The target is a DUF7339 family protein from Lactococcus lactis.

Target sequence: MTPTEFWMKLEIELANDNMTVAHFLRDIKSKGVTTNIWPYRASKDYPPVSLLKIVDKYFTEDEIYEICKLADRTDHENFALTLHPSKECIDRQRMRRRIKRNIN

Starting nanobody binder, numbered sequentially along the chain: QVQLQESGGGLVQAGGSLRLSCAASGRTFDIAYMAWFRQTPGKEREFVAAILLTTDFTLYADSVKGRLTISRGNAKNTVSLQMNVLKPDDTAVYYCAAASDTPNSAEWYWGQGTQVTVSS

In silico complex, binder last:
Amino acid sequence: MTPTEFWMKLEIELANDNMTVAHFLRDIKSKGVTTNIWPYRASKDYPPVSLLKIVDKYFTEDEIYEICKLADRTDHENFALTLHPSKECIDRQRMRRRIKRNIN
Amino acid sequence: QVQLQESGGGLVQAGGSLRLSCAASGRTFDIAYMAWFRQTPGKEREFVAAILLTTDFTLYADSVKGRLTISRGNAKNTVSLQMNVLKPDDTAVYYCAAASDTPNSAEWYWGQGTQVTVSS
Repeated sequence: MTPTEFWMKLEIELANDNMTVAHFLRDIKSKGVTTNIWPYRASKDYPPVSLLKIVDKYFTEDEIYEICKLADRTDHENFALTLHPSKECIDRQRMRRRIKRNIN
Repeated sequence: QVQLQESGGGLVQAGGSLRLSCAASGRTFDIAYMAWFRQTPGKEREFVAAILLTTDFTLYADSVKGRLTISRGNAKNTVSLQMNVLKPDDTAVYYCAAASDTPNSAEWYWGQGTQVTVSS
């Protein structure tokens, strides 16, 4: 799942819940999350870990794990260690990284 | 600023097929995603299918996987929903929707809907 695919799916899930992005931001703020996600959405960047911790209503652990592995950043890798992805998901990510290394 | 026009709705027998189309007009330069939603009276609107216009990445609701297919149409800013093996439970108003890729836009544009009725 690329960053653009993540934001597309999140916005679809919010629309399916009759929520706007503004409503979603208000909802997560009431739950103690103050991260400004607008810059990440605007640039179609990988979502911050603070957002990934609270989107379990809309994304599976396999999807969140994949996003973390694709982002390939220290915080995302550390967060990925706390997840419980399926064996198939783990094996898929290991194979992707082996292929990426061999191409370089 | 974006207008969406659905077409292709109608009455069809159970097990039959139907093809919906949606054309976007107006300020369409920034449209990144197009989608289909549906709604039956007295129920919440539900997601059906979506397509990312830059890469052809698609998403489907579990209830429609293998039966409904979203694709780009032949004309620019057009999407289609091919509906196969239709069931009475597929009876709904089908809405086309589009989401912009602009940094300041967080809104979906919606069509007026097209009725699909599946009879026994």

All structures and outcomes here were computed, and none has experimental backing.

The first round paired A50W in the binder's CDR2 with W108R in CDR3, and predicted binding worsened sharply. A50 had rested against target I12, while W108 lay on target E11, I12 and A15 and hydrogen-bonded to the E11 backbone. The variant could not be placed with confidence. Crowding at 50 and a charge on a largely nonpolar patch at 108 are both plausible causes.

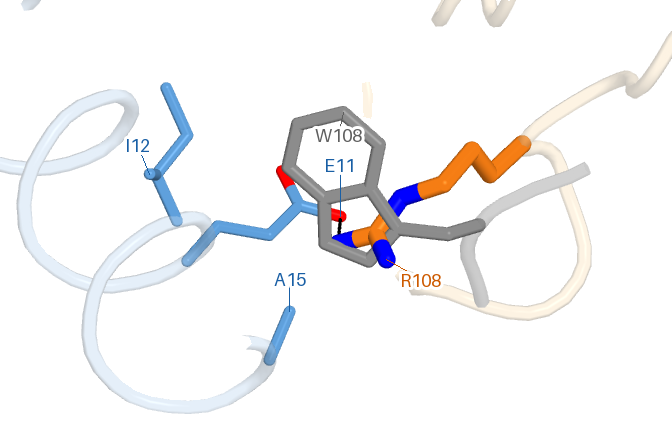
W108R near target E11, I12 and A15, with the old side chain gray, the new one orange and target residues blue. The close-ups each come from a single predicted structure, whose polar contacts are dashed; a bond that most other predictions lack is treated as absent in the text.

Once S105G was introduced in CDR3, the predicted interaction strengthened greatly. Serine had only grazed target R41, and glycine brushed E11, V21, W38 and R41. The larger changes lay elsewhere: binder D101 gained a salt bridge to R41, A106 a backbone hydrogen bond to E11, and F57 contact with M8, although binder T102, P103 and A106 each gave up a contact. Removing the side chain probably let the loop settle differently. This became the working design.

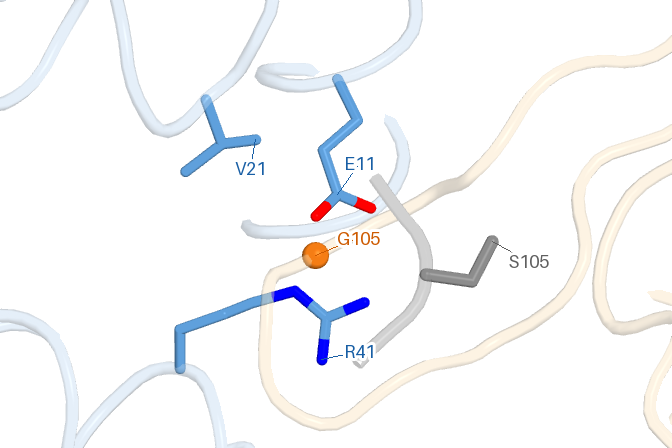
S105G near target E11, V21 and R41, with the old binder laid onto the new pose.

The variant with Y33D in CDR1 and D101S in CDR3 was predicted to bind far worse than the working design. Binder Y33 had covered target M8 and E11 and hydrogen-bonded to E11, and D101 had formed salt bridges with target R41 and K44. No reliable pose remained. The pair removed a ring, put an acid near an acid and erased a complementary charge, any of which could have mattered.

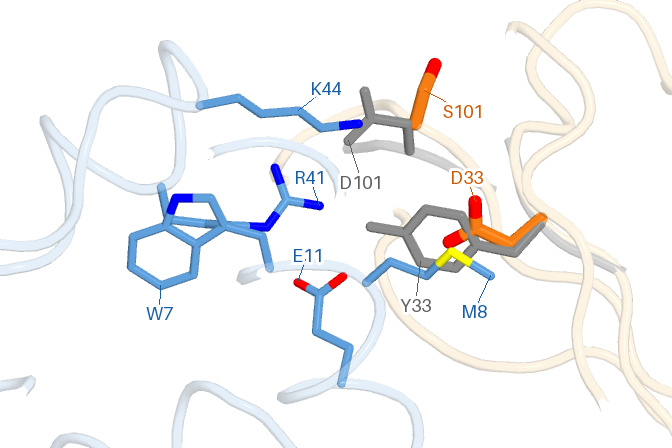
Y33D and D101S near target W7, M8, E11, R41 and K44, with the variant laid onto the earlier pose.

For Y33F with A106F, the predicted verdict was little change. Binder F33 lacked the hydrogen bond to target E11 but added packing on I12. F106 leaned on target E11 and K44 without alanine's backbone hydrogen bond. Binder W108 engaged E11, while N104 left W38 and A50 left I12. Gains and losses may have cancelled, and the pair was set aside.

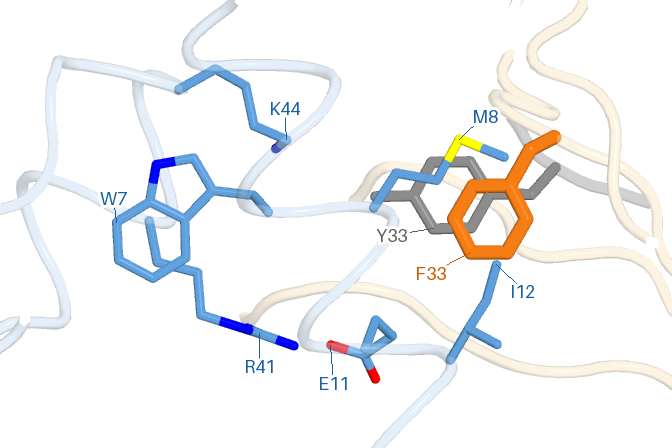
Y33F among target W7, M8, E11, I12, R41 and K44.

When Y33F was instead combined with N104Y in CDR3, the modelled interaction strengthened. F33 again reached target I12, and Y104 met target W38 as asparagine had, but with a broad aromatic face. Binder T102 recovered its backbone hydrogen bond to R41, P103 returned to A42, and W108 to E11. A ring should suit tryptophan well, though neither mutation was tried alone. Both entered the working design.

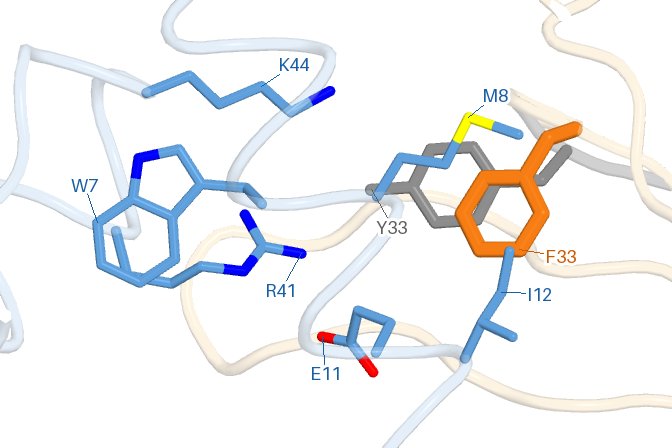
Y33F beside target W7, M8, E11, I12, R41 and K44.

The T54E variant, altered in CDR2, was judged about equivalent in predicted binding. Neither side chain made lasting contact with the target, which probably explains why the charge was tolerated. Binder R45 lost its hydrogen bond to the target A15 backbone at no evident cost. T54 was retained.

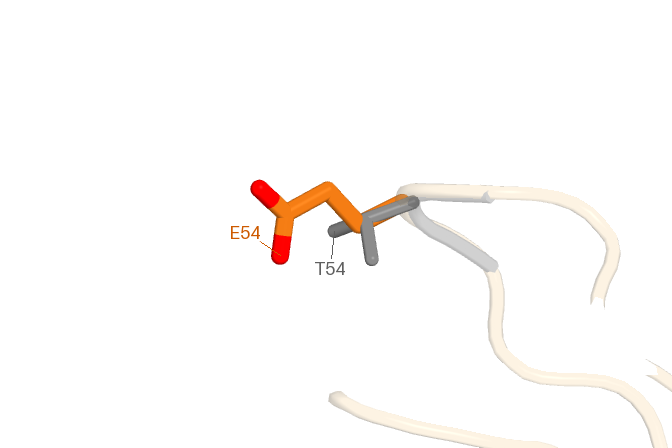
T54E, with no target residue close enough to be drawn.

With G105R, predicted binding worsened. The arginine made a backbone hydrogen bond to target R41, and binder Y104 and A106 found extra packing, but D101 lost its salt bridge to R41, P103 left A42 and F33 left E11. Since serine had also fared worse than glycine, the loop seemed to favor having no side chain here. Glycine stayed.

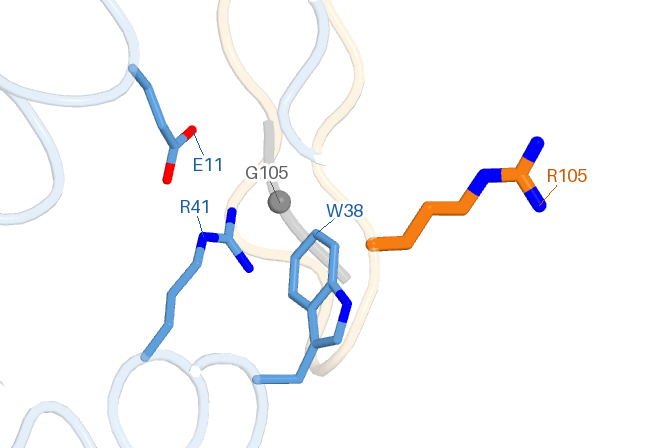
G105R near target E11, W38 and R41.

Once L59F was introduced in CDR2, the predicted interaction weakened greatly. Leucine had packed against target K9, and phenylalanine spread across E5, K9 and I12. Yet binder L52 lost target T4, and T102 its hydrogen bond to R41. The larger ring may have gained its contacts by unseating other parts of the binder, and it was dropped.

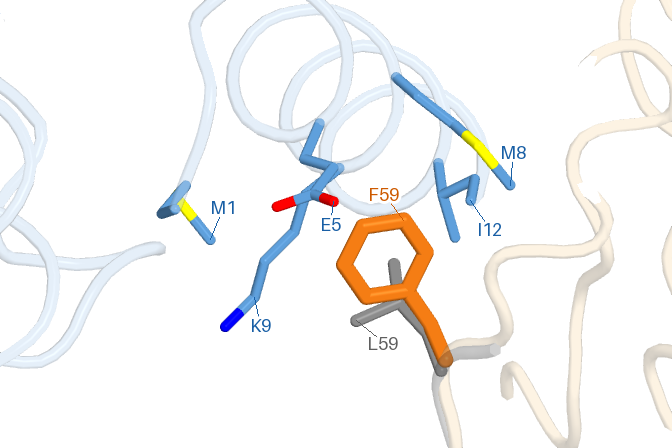
L59F near target M1, E5, M8, K9 and I12.

The Y104F variant was predicted to bind about as well as the working design. Either ring lay against target W38, and binder F33 slipped off E11 without apparent penalty. The hydroxyl therefore seemed dispensable, though tyrosine was kept.

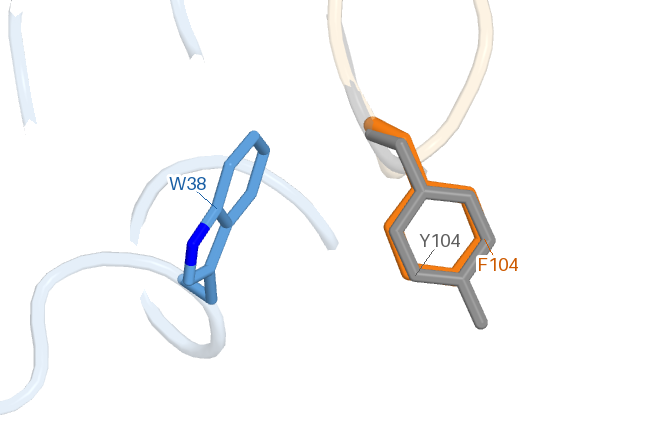
Y104F beside target W38.

For F57V in CDR2, the predicted verdict was a steep decline. Phenylalanine had covered target E5 and M8, whereas valine held no lasting contact. Binder L52 also lost T4, F33 lost E11 and framework F37 lost A15. Valine was probably too short to replace the ring, so F57 stayed.

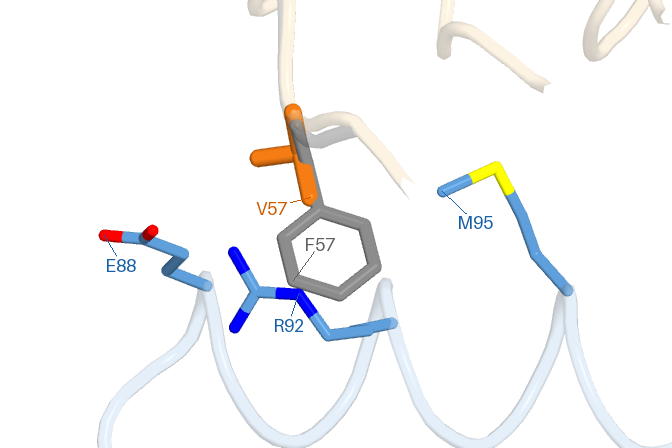
F57V with target E88, R92 and M95, the old binder laid onto the new pose.

When L52V shortened another CDR2 side chain, the modelled interaction weakened greatly. Leucine had spanned target T4 and M8, but valine reached only M8. Binder F57 came off M8, and T102 lost its hydrogen bond to R41. Leucine's shape appeared to support its neighbor's packing as well as its own, and it was retained.

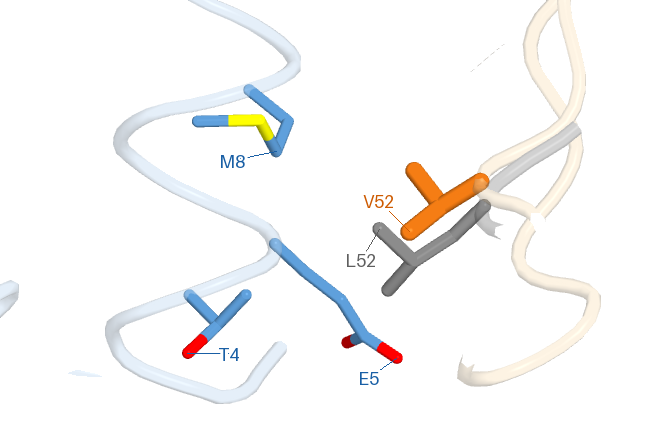
L52V near target T4, E5 and M8.

The L59V variant was judged far worse in predicted binding. Valine gave up target K9 and merely skimmed I12, and binder F57 again lost M8. With both a larger and a smaller hydrophobic residue faring poorly, position 59 seemed to depend on fit more than on hydrophobicity alone. Leucine remained.

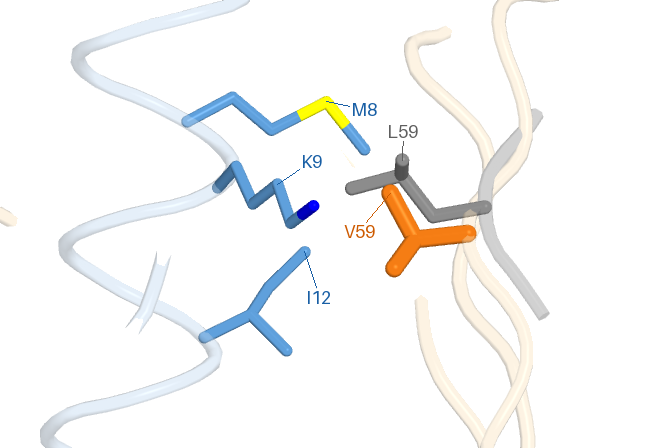
L59V near target M8, K9 and I12.

With A106P in CDR3, predicted binding improved. Proline still packed against target E11 but, having no amide hydrogen, lacked alanine's backbone hydrogen bond to it. Binder L59 gained M8, while F33, F37 and A50 lost contact with E11, A15 and I12, respectively. These contacts do not explain the gain, though proline may have stiffened the loop in a suitable shape. It joined the working design.

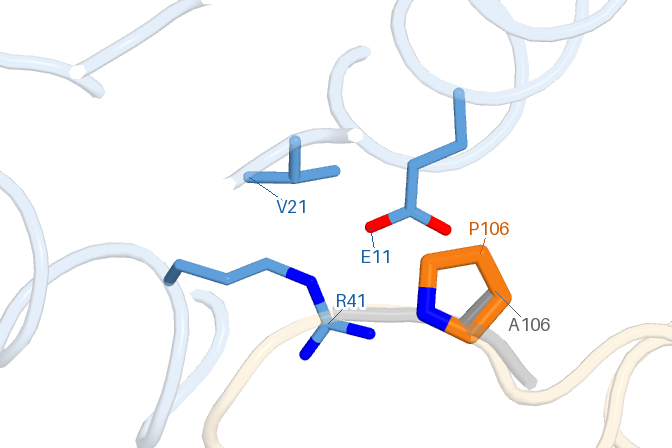
A106P near target E11, V21 and R41.

Once L52I and F57H were introduced together, the predicted interaction weakened greatly. Isoleucine, like valine, kept target M8 and lost T4. Histidine touched T4 but abandoned E5 and M8, and binder F33 and P103 left I12 and A42. Earlier branching at 52 and a more polar ring at 57 could each have spoiled the fit. Neither was kept.

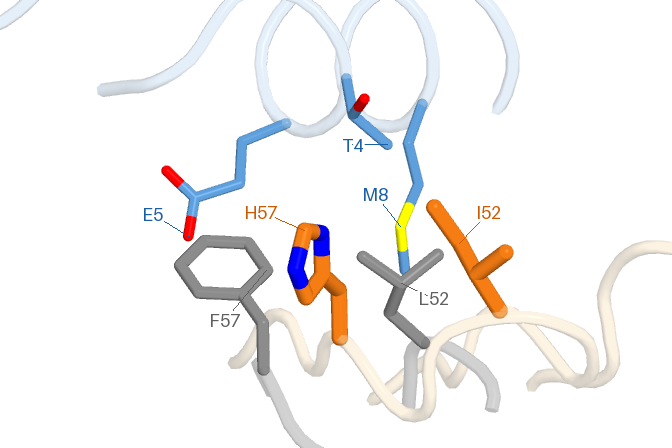
L52I and F57H near target T4, E5 and M8.

The T102E variant, altered in CDR3, was predicted to bind far worse. The backbone hydrogen bond to target R41 survived, and binder F37 and W108 gained some packing, but P103 lost A42 and L59 lost M8. Because the direct contact was unchanged, the cost may have arisen through the loop's shape. Threonine stayed.

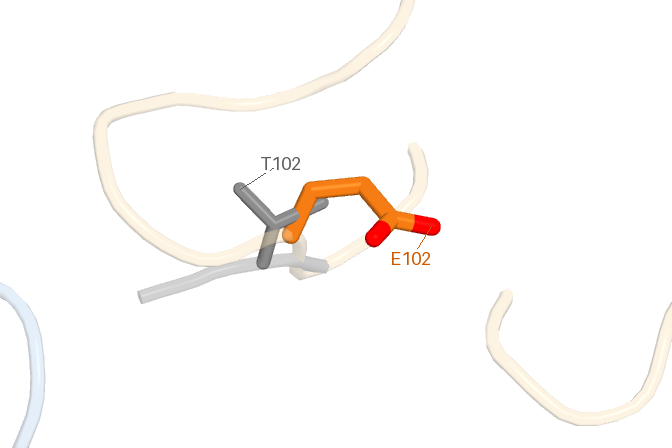
T102E, with no target residue close enough to be drawn.

For P103D, the predicted verdict was a large loss. Proline had sat against target A42, whereas aspartate only grazed W38, and binder Y104 came away from that tryptophan. Extra packing by binder W108 did not compensate. A flexible, charged residue probably suited this nonpolar patch poorly, and proline was retained.

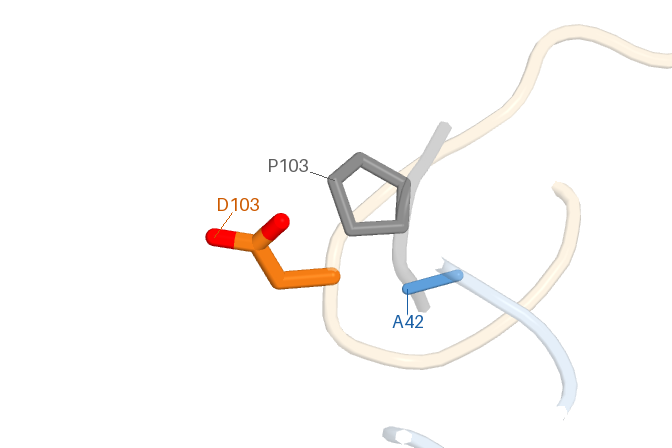
P103D beside target A42.

When T102A was introduced, the modelled interaction weakened. As with glutamate, the backbone still bonded to target R41 and binder W108 gained I12, yet P103 left A42. That shared loss suggested that threonine helped position the neighboring proline. The mutation was discarded.

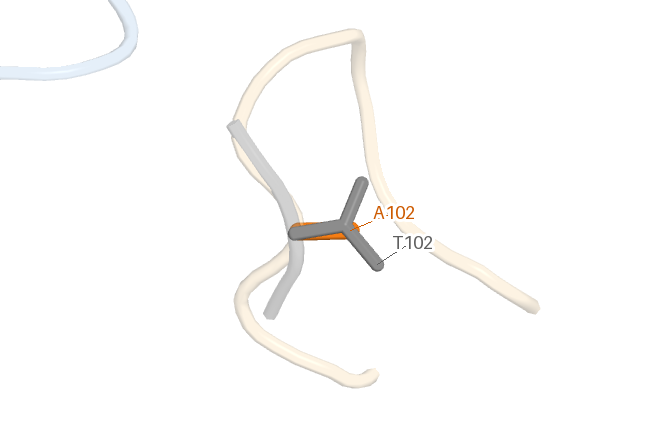
T102A, with no target residue close enough to be drawn.

The variant carrying L52Y and L59F was judged far worse in predicted binding. Y52 kept target T4 and M8, reached K44 and hydrogen-bonded to the M8 backbone, while F59 traded K9 for I12. The pose shifted, however: binder framework F47 lost its packing and backbone hydrogen bond with target N16, and P103 left A42. Added bulk may have displaced the binder, but L59F had already fared poorly alone, so tyrosine's share was unclear. Both leucines stayed.

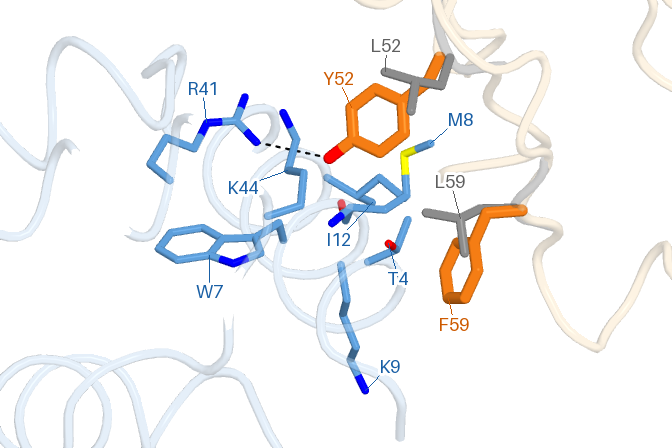
L52Y and L59F near target T4, W7, M8, K9, I12, R41 and K44, with the old binder laid onto the new pose.

With L52V and Y104A, predicted binding fell steeply. Valine again missed target T4, and alanine made no lasting contact where tyrosine had met W38. Binder P106 moved onto W38, but F47, L59 and T102 lost contacts with N16, M8 and R41, respectively. L52V alone had been very costly, so the effect of removing the ring could not be separated. The pair was dropped.

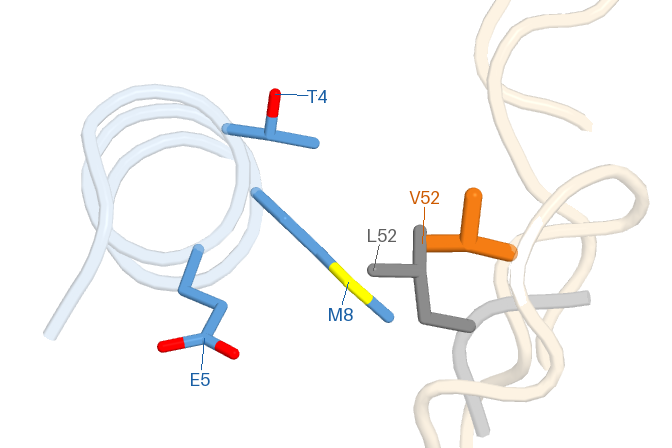
L52V beside target T4, E5 and M8.

The best design carried Y33F, N104Y, S105G and A106P. Its interface was modelled with confidence, and it was predicted to bind far better than the starting nanobody.

Final sequence: QVQLQESGGGLVQAGGSLRLSCAASGRTFDIAFMAWFRQTPGKEREFVAAILLTTDFTLYADSVKGRLTISRGNAKNTVSLQMNVLKPDDTAVYYCAAASDTPYGPEWYWGQGTQVTVSS

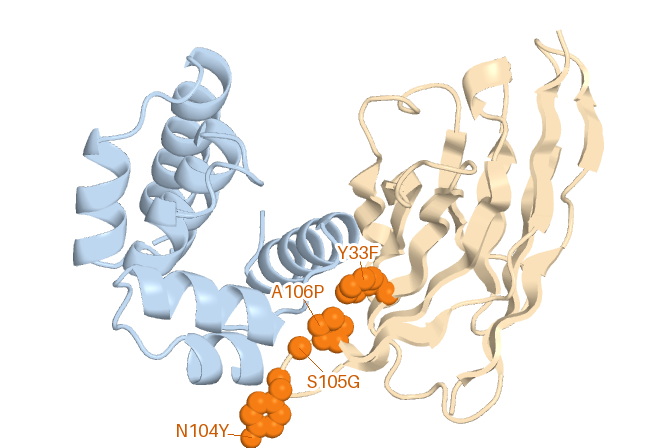
The final complex, with the target pale blue, the binder pale orange and side chains that differ from the start as orange spheres.

Against this target, the predictions favored closely fitted hydrophobic side chains along the helix running from T4 to N16. Binder L52, F57 and L59 converged on target M8 while covering T4, E5 and K9, and the rings of F33, F47 and W108 lay on M8, I12 and A15. Binder R45 and the F47 backbone supplied hydrogen bonds around target A15, N16 and N18, although those positions were never varied.

In CDR3, the favored arrangement was an acid at 101 facing target R41 and K44, threonine at 102, proline at 103 against A42, either tyrosine or phenylalanine at 104 against W38, glycine at 105 and proline at 106 beside E11. The predictions argued against shrinking 52 or 57, resizing 59, restoring a side chain at 105, or putting acids at 102 or 103. The paired changes at 50 and 108 and at 33 and 101 were also disfavored. Additional contacts at a mutated residue were no guarantee of better predicted binding when the rest of the interface lost its fit.